The binder covers a patch of the target built from helices, loops and short stretches of strand, where tryptophans, tyrosines and histidines lie among polar and charged side chains. The target is a redoxin domain-containing protein from Flavobacteriaceae, and the binder is a 69-residue minibinder that meets it mainly through its strands.

Target sequence: MKKVFLLLILTIGLLSFSSPKNEIPNGKLTDAQLEYVKKIYNWNSEELLIVNFKQPERRCHYNNYQHFKESEKWWDAYYSKIELTNVRNIFVYSDSKKAKEIIDSKKHFADMDSFFLNNFFSKEKTCDGIVIINKNGDYQKKAGEYTLIDIAQLINKLK

Starting binder sequence: GYKSMAFTLEAKIEVDGKIFEVSALVYVNEEGEVYAPKMLVLEVTEEQLEKVREKVMAKAKEIVEAENQ

Structure prediction before any mutation:
Amino acid sequence: MKKVFLLLILTIGLLSFSSPKNEIPNGKLTDAQLEYVKKIYNWNSEELLIVNFKQPERRCHYNNYQHFKESEKWWDAYYSKIELTNVRNIFVYSDSKKAKEIIDSKKHFADMDSFFLNNFFSKEKTCDGIVIINKNGDYQKKAGEYTLIDIAQLINKLK
Amino acid sequence: GYKSMAFTLEAKIEVDGKIFEVSALVYVNEEGEVYAPKMLVLEVTEEQLEKVREKVMAKAKEIVEAENQ
């Protein structure tokens, strides 16, 4: 009875640790993933990449992009409050068709191959998210709304 | 029906005896519903942020109601 119970606990415990197949390991990209991100998003010499991830979910009306000029003006003011020296700061949109008019391949990108959706935000269906990646592929992320304090804390964890 | 809109709301919001300067991106759908704003506010705790959001939301609804008269 004790041996059977212990085997069942161990079996149940192992089943409870199944990883989501679409999530990468917490904290670090593979070398292949890092090279992919650098190439697609033109991240060259900067120490950090900030990825502002946007999903046009039905409940995320401001991400339907009808009001892009107001949104961009607001985000410019947002990021003017922090020092971004040696940082590449970009916006990535999960639905390129809905974001068609704002994709410019300089600052505003489609989520190529659904890379950020599938590897960082597949568990949380939020309107927004942020990923910050250093040159070694270490990353910090937050799903949902993020403040300038959050950004500073995520950057500090990457030092 | 309504026309969807987005606007920046700037306000001084008092929470727990402290004044926070807030810049919020507010979205209003075609049904006139005001959605949770994106907010820029400095030196705020998570608890304070939620209280600030509630007051910003209330102020945004007042603006939208005034605009639709």
């Amino acid at each position: 009875m004790k041996k059977v119970f212990l085997l069942l606990i161990l079996t149940i415990g192992l089943l409870s640790f199944s990883s989501p197949k679409n999530e990468i390991p917490n904290g670090k990209l593979t070398d292949a993933q890092l090279e992919y991100v650098k190439k697609i998003y033109n991240w060259n010499s900067e120490e950090l990449l900030i990825v502002n991830f946007k999903q046009p979910e039905r409940r995320c009306h401001y991400n339907n992009y009808q009001h892009f000029k107001e949104s961009e003006k607001w985000w410019d003011a947002y990021y003017s409050k922090i020092e971004l020296t040696n940082v590449r700061n970009i916006f990535v949109y999960s639905d390129s068709k809905k974001a068609k008019e704002i994709i410019d391949s300089k600052k505003h990108f489609a989520d190529m191959d659904s890379f950020f959706l599938n590897n960082f935000f597949s568990k949380e269906k939020t309107c927004d998210g942020i990923v910050i990646i250093n040159k070694n592929g270490d990353y910090q992320k937050k799903a949902g709304e993020y403040t300038l304090i959050d950004i500073a804390q995520l950057i500090n964890k990457l030092k | 029906g309504y026309k969807s809109m987005a606007f920046t709301l700037e306000a001084k919001i008092e929470v727990d005896g402290k004044i926070f300067e807030v810049s919020a991106l507010v979205y209003v759908n075609e049904e006139g519903e005001v959605y949770a704003p994106k907010m820029l506010v400095l030196e705020v705790t998570e608890e304070q942020l939620e209280k600030v959001r509630e007051k910003v939301m209330a102020k945004a609804k007042e603006i939208v109601e005034a605009e639709n008269q």

At the start, the binder's second strand lays Ser23 and Leu25 against the target's Trp74, while Tyr27 reaches a neighboring target loop. The binder's fourth strand contributes Lys38 and Leu40, and Arg53 in its helix forms a salt bridge with the target's Glu145. Each step below alters the best design so far and is compared with it. All structures and binding effects are computed rather than measured, and may be mistaken.

## Step 1: Leu25

Tyrosine goes in place of Leu25, which rests against the target's Ser71 and Trp74. The predicted stability of the complex is about the same, so leucine stays. Tyrosine keeps both contacts and also reaches the target's Glu70, suggesting room for a larger side chain but little reward for one.

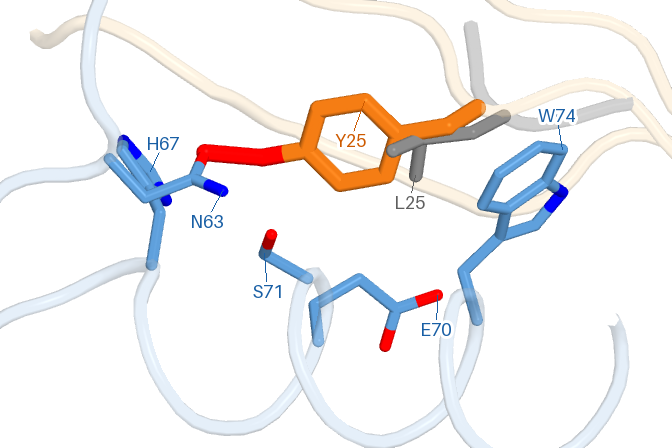
Tyrosine (orange) in place of Leu25 (gray), with target residues including Glu70, Ser71 and Trp74 in blue. In every panel, a dashed line is a polar contact in that particular model; the text counts only contacts that most of the models share.

## Step 2: Tyr27

Glycine in place of Tyr27 removes a ring that lies against the target's His61, Tyr62 and His67 and hydrogen-bonds to its Asn64. Predicted stability hardly changes, and tyrosine is retained. Glycine only grazes the target's His61, but new contacts elsewhere may compensate, including a salt bridge from binder Glu33 to target Arg59.

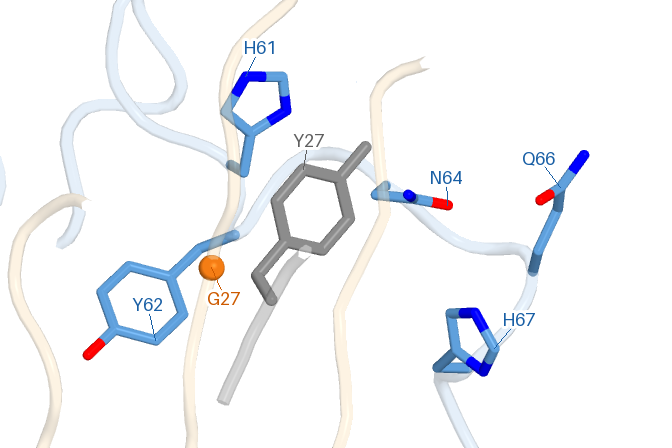
Glycine in place of Tyr27, beside the target's His61, Tyr62, Asn64 and His67.

## Step 3: Lys38

Histidine is tried in place of Lys38, which lies against the target's Trp74 and Trp75 and forms a salt bridge with its Asp128, close to the target's positively charged Lys54. The substitution is predicted to stabilize the complex and is carried forward. Histidine keeps the tryptophan contacts and hydrogen-bonds to Asp128, while binder Thr8 gains contact with Trp74 and binder Tyr27 leaves the target's His61. A largely neutral ring probably satisfies the aspartate without repelling Lys54.

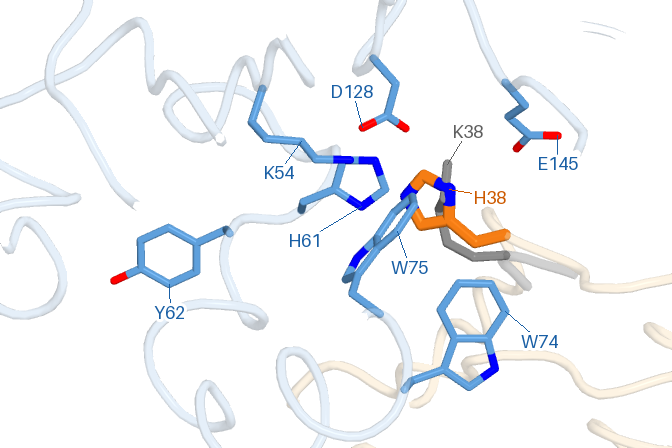
Histidine in place of Lys38, among the target's Lys54, Trp74, Trp75 and Asp128.

## Step 4: His38 and Leu42

This step puts asparagine in place of His38, the partner of the target's Trp74, Trp75 and Asp128, and glutamate in place of Leu42, a loop residue that brushes the target's Leu148. Together they are predicted to destabilize the complex, and both are dropped. Asparagine keeps the tryptophan contacts and the hydrogen bond but fits less closely against Asp128, while glutamate just reaches the target's Lys81. Losing the ring may matter, though either substitution could be responsible.

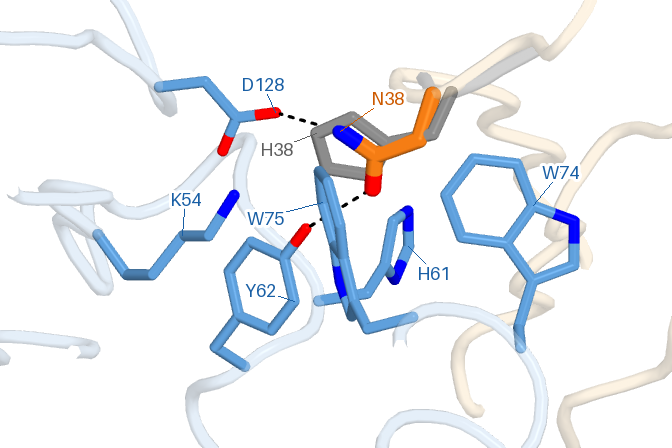
Asparagine in place of His38, with the target's Trp74, Trp75 and Asp128.

## Step 5: Ser23

Asparagine in place of Ser23 enlarges a side chain that hydrogen-bonds to the target's Trp74. This is predicted to destabilize the complex, so serine remains. Asparagine also hydrogen-bonds to Trp74, and the contacts leave the loss unexplained.

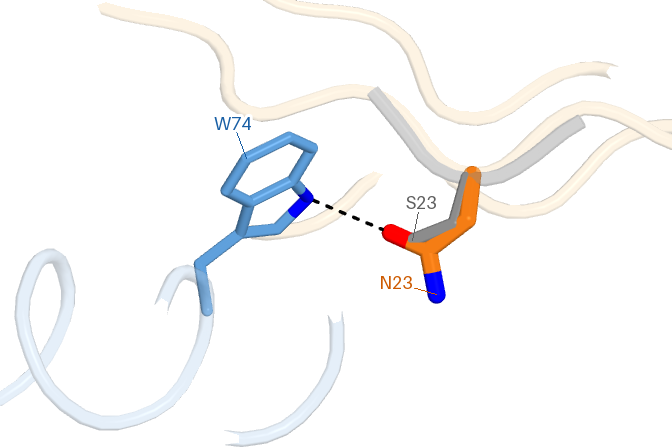
Asparagine in place of Ser23, next to the target's Trp74.

## Step 6: Leu25

Valine goes in place of Leu25, against the target's Ser71 and Trp74. It is predicted to destabilize the complex greatly and is discarded. No reliable bound arrangement emerges. Valine is hydrophobic and generally suits strands, so the likely problem is that it is too short to reach the target helix.

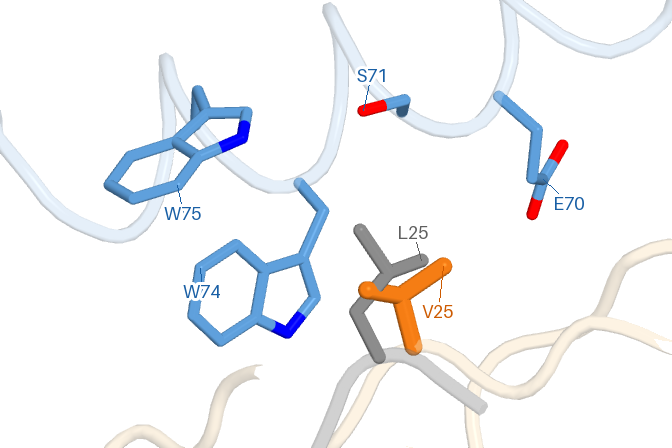
Valine in place of Leu25, with the target's Ser71, Trp74 and Trp75.

## Step 7: Pro37

Arginine is placed in a binder loop in place of Pro37, which touches the target's Glu145. The complex is predicted to be about as stable as before, and proline stays. Arginine forms a salt bridge with the target's Asp128 and a hydrogen bond with its Tyr62. The cost of stripping water from a long, charged side chain and holding it still may cancel those gains.

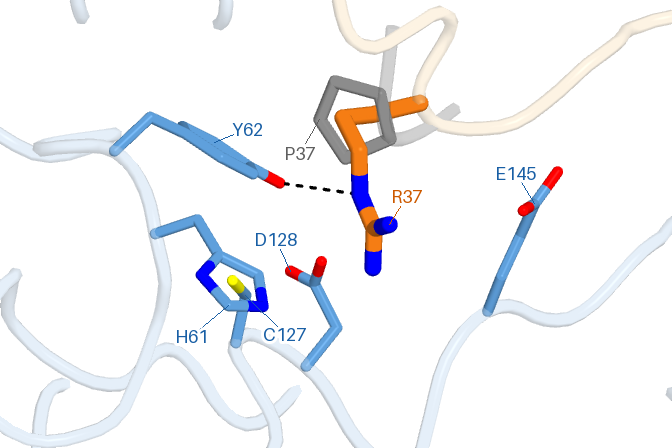
Arginine in place of Pro37, near the target's Tyr62, Asp128 and Glu145.

## Step 8: Leu25

Alanine in place of Leu25 leaves a methyl group where leucine meets the target's Ser71 and Trp74. Strong destabilization of the complex is predicted, so leucine is kept. The binder cannot be placed with confidence. As with valine, the side chain probably falls short of the tryptophan.

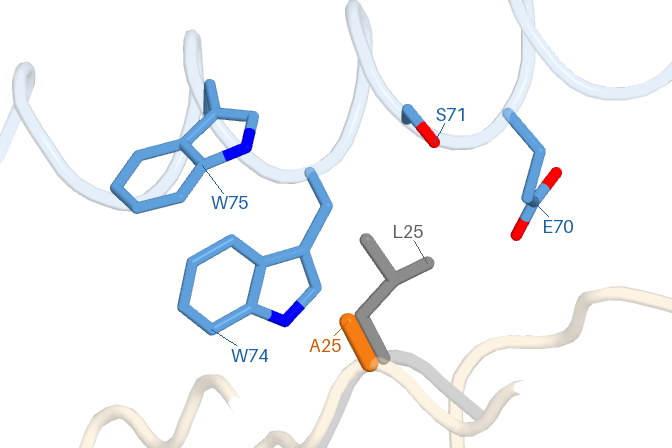
Alanine in place of Leu25, with the target's Glu70, Ser71 and Trp74.

## Step 9: Leu40

Isoleucine goes in place of Leu40, which sits among the target's Tyr78, Lys81 and Leu148. The substitution is predicted to destabilize the complex and is set aside. The binder shifts, and isoleucine touches the target's Trp74, Ala77, Tyr78 and Lys81 but no longer Leu148. Branching nearer the backbone may keep it from spanning this site, although its volume matches leucine's.

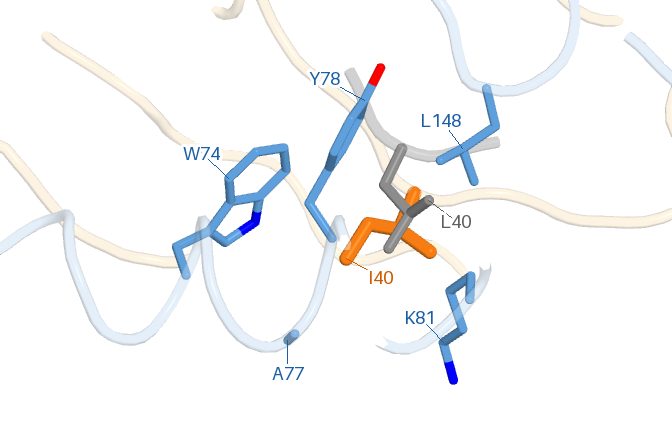
Isoleucine in place of Leu40, among the target's Trp74, Ala77, Tyr78, Lys81 and Leu148.

## Step 10: Ala6 and Tyr27

Leucine in place of Ala6 comes with lysine in place of Tyr27. The alanine, on the first strand, touches the target's His67, while the tyrosine now rests on the target's Asn63 and hydrogen-bonds to its Asn64 and Ser71. The pair is predicted to destabilize the complex severely and is dropped. With no dependable bound structure, crowding by leucine and loss of the aromatic ring both remain possible causes.

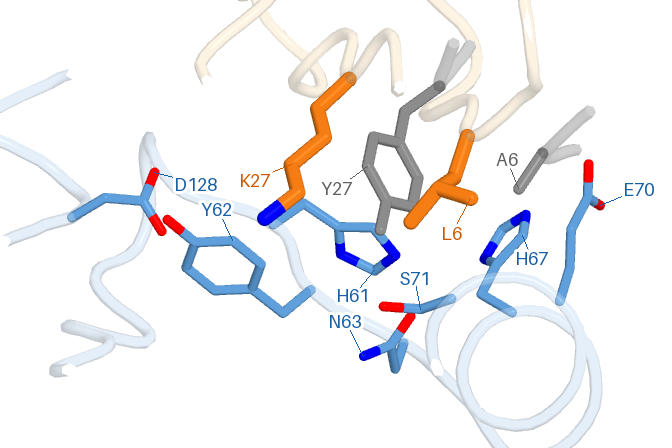
Leucine in place of Ala6 and lysine in place of Tyr27, with the target's Asn63, His67 and Ser71.

## Step 11: Ser4 and Thr8

Tyrosines go in place of Ser4 and Thr8. The serine, in a loop, hydrogen-bonds to the target's Gln66 and His67; the threonine, on the first strand, hydrogen-bonds to the target's Glu70 and touches its Trp74. This combination is predicted to destabilize the complex, and neither substitution is kept. Binder Tyr4 meets target His61, and binder Tyr8 hydrogen-bonds to the target backbone at Glu70 and Ser71. The binder also shifts, separating its Leu40 from the target's Leu148, so the bulky rings may win new contacts at the expense of established ones.

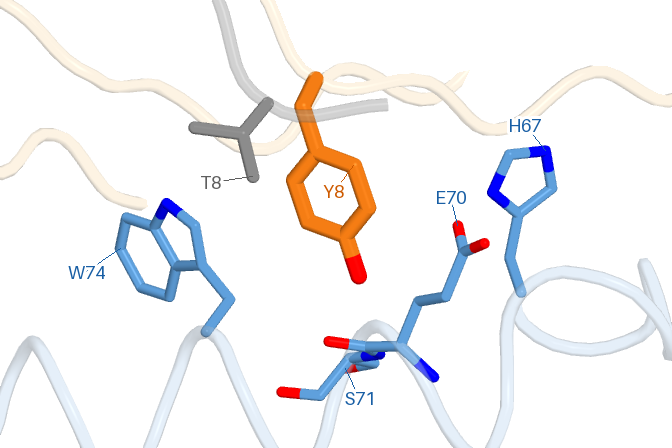
Tyrosine in place of Thr8, beside the target's Glu70, Ser71 and Trp74.

## Step 12: Tyr27

Threonine is tried in place of Tyr27, which contacts the target's Asn63, Asn64 and Ser71. It is predicted to destabilize the complex sharply, and tyrosine stays. The modelled binding arrangement is uncertain. Threonine's hydroxyl probably cannot reach as far as tyrosine's. Glycine is tolerated in step 2, but that design has Lys38 and different tyrosine contacts, so the ring's value may depend on its surroundings.

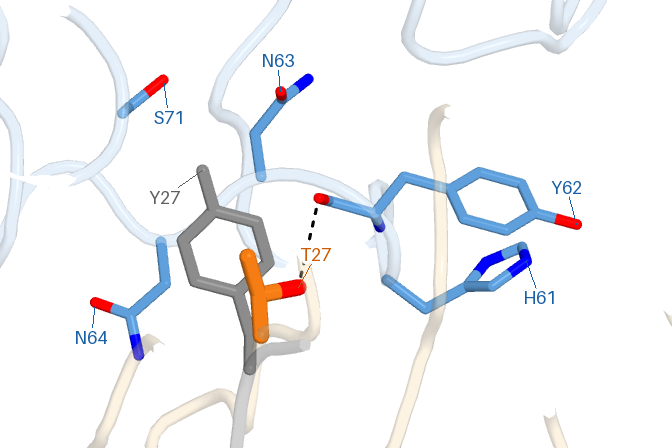
Threonine in place of Tyr27, with the target's Asn63, Asn64 and Ser71.

## Step 13: Leu25 and Glu33

Glycine in place of Leu25 removes the side chain facing the target's Ser71 and Trp74, and asparagine in place of Glu33 neutralizes a third-strand residue that grazes the target's Arg59. The two are predicted to destabilize the complex greatly and are discarded. No trustworthy placement is found. Glycine is the likelier cause, given the valine and alanine results, but its effect is not isolated.

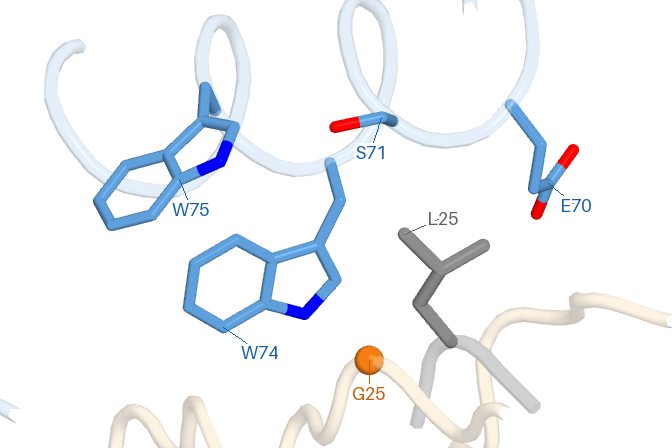
Glycine in place of Leu25, with the target's Ser71, Trp74 and Trp75.

## Step 14: Tyr27

Serine in place of Tyr27 offers a small hydroxyl side chain to the tyrosine's target partners, Asn63, Asn64 and Ser71. The prediction is that it destabilizes the complex, so it is not adopted. Serine only skims the two asparagines and makes neither hydrogen bond, again suggesting insufficient reach.

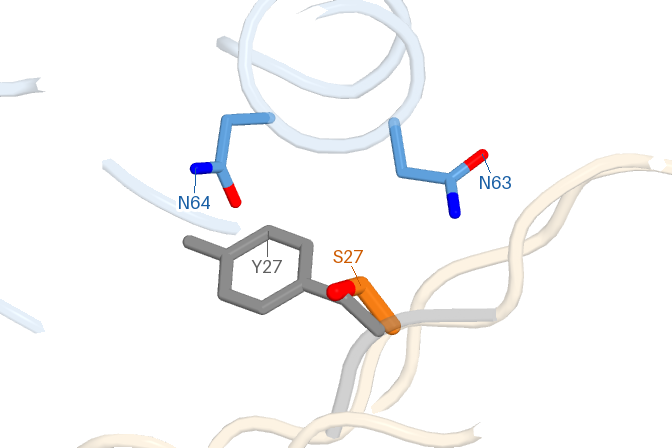
Serine in place of Tyr27 near the target's Asn63 and Asn64, with the previous binder overlaid on the new pose.

## Step 15: Tyr27

Glutamate in place of Tyr27 brings a negative charge to the position facing the target's Asn63, Asn64 and Ser71. It too is predicted to destabilize the complex, and tyrosine remains. Glutamate lies against the target's Tyr62 without the former hydrogen bonds. A flexible, charged chain appears to be a poor stand-in for the rigid ring.

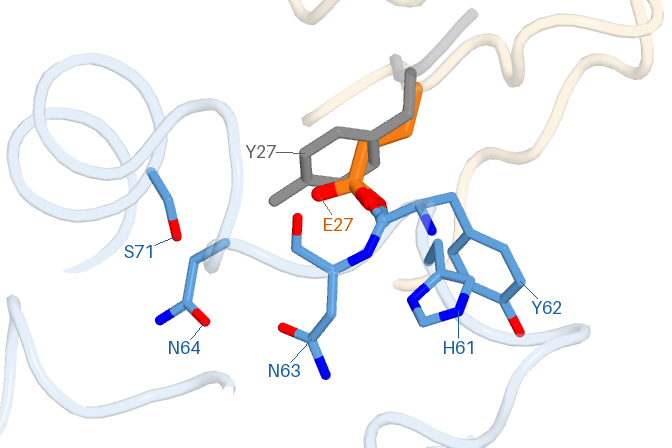
Glutamate in place of Tyr27, near the target's Tyr62, Asn63, Asn64 and Ser71.

## Step 16: Leu25 and Glu30

Proline goes in place of Leu25, the neighbor of the target's Ser71 and Trp74, and glutamine in place of Glu30, a loop residue with no lasting target contact. A large destabilization of the complex is predicted, and both are dropped. Proline touches Trp74 but not Ser71, binder Thr8 loses contact with Trp74, and glutamine finds no steady partner. Proline is the more plausible cause, since it is short and lacks the backbone hydrogen used in strand pairing.

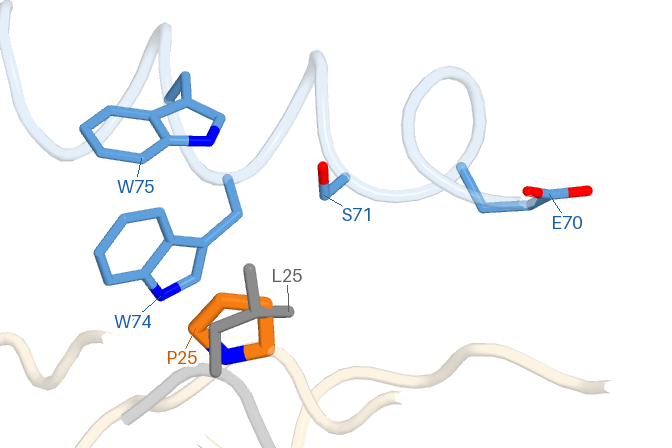
Proline in place of Leu25, facing the target's Ser71 and Trp74.

## Step 17: Leu40 and Leu49

Phenylalanine in place of Leu40 is paired with methionine in place of Leu49. The first leucine sits among the target's Tyr78, Lys81 and Leu148, and the second, in the binder's helix, touches the target's Thr147. The pair is predicted to stabilize the complex greatly, giving a new best design so far. Phenylalanine keeps the same partners, whereas methionine has no persistent target contact. Elsewhere, binder Ala6, Tyr35 and Pro37 gain contacts, and binder Tyr27 loses its hydrogen bond to target Ser71. The larger ring may fill its site more completely, but neither substitution is tested alone.

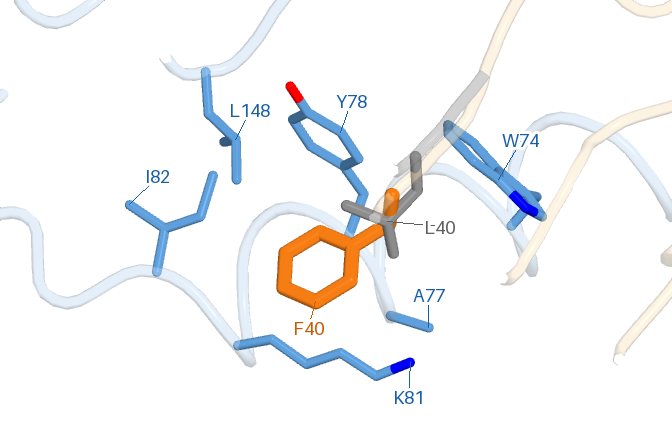
Phenylalanine in place of Leu40, among the target's Tyr78, Lys81, Ile82 and Leu148.

## Step 18: Met5 and Tyr27

Leucine goes in place of Met5, whose first-strand backbone hydrogen-bonds to the target's His67, and lysine in place of Tyr27, now resting on the target's Tyr62 and Asn64. Together they are predicted to destabilize the complex strongly, and neither is kept. Leucine preserves the backbone bond, and lysine touches Tyr62 and hydrogen-bonds to Asn64, while binder Ala6 loses the target's Glu70. These modest changes do not explain so large a loss, though lysine at 27 also features in step 10.

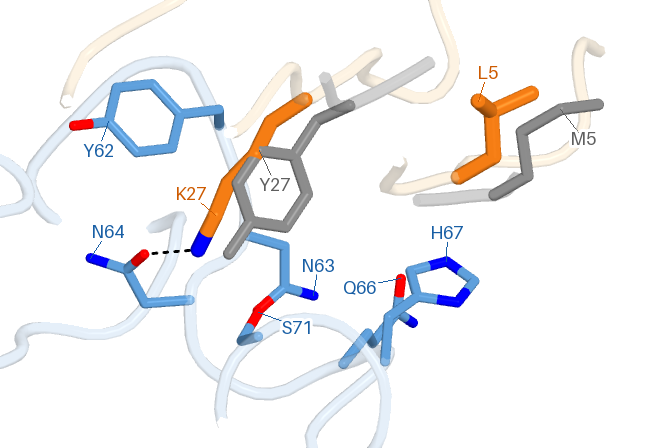
Leucine in place of Met5 and lysine in place of Tyr27, with the target's Tyr62, Asn64 and His67.

## The resulting design

The best design overall comes from step 17. It carries His38, Phe40 and Met49, and is predicted to form a much more stable complex than the starting binder, with a confidently modelled interface.

Final binder sequence: GYKSMAFTLEAKIEVDGKIFEVSALVYVNEEGEVYAPHMFVLEVTEEQMEKVREKVMAKAKEIVEAENQ

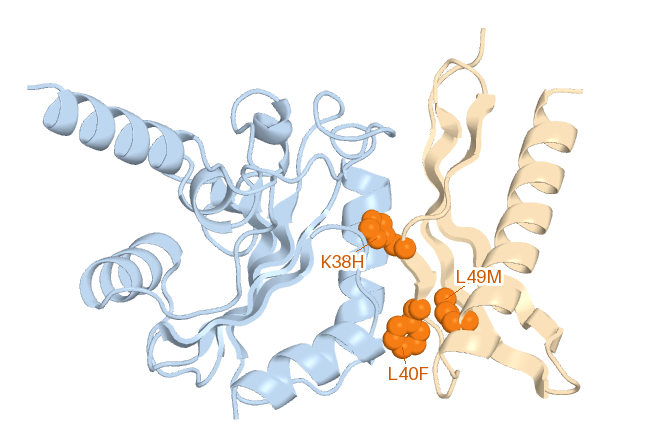
The whole final complex, with the target pale blue, the binder pale orange and side chains that differ from the start as orange spheres.

The predictions favor a binder that covers the target's Trp74 and its neighbors closely. Binder position 25 needs reach and bulk: leucine or tyrosine serves, while every design with a shorter residue fares far worse. Serine is preferred to asparagine at 23. At 38, histidine is favored, probably because it engages the target's tryptophans and Asp128 without putting a positive charge beside its Lys54. At 40, phenylalanine, tested together with Met49, is the favored partner for the target's Tyr78, Lys81 and Leu148, and isoleucine is best avoided.

Around this core, the predictions favor keeping the binder's Tyr27 once His38 is present, over small or charged replacements. They also favor the small hydrogen-bonding Ser4 and Thr8 over a pair of tyrosines, whose added contacts come with a shift of the binder and a weaker predicted complex.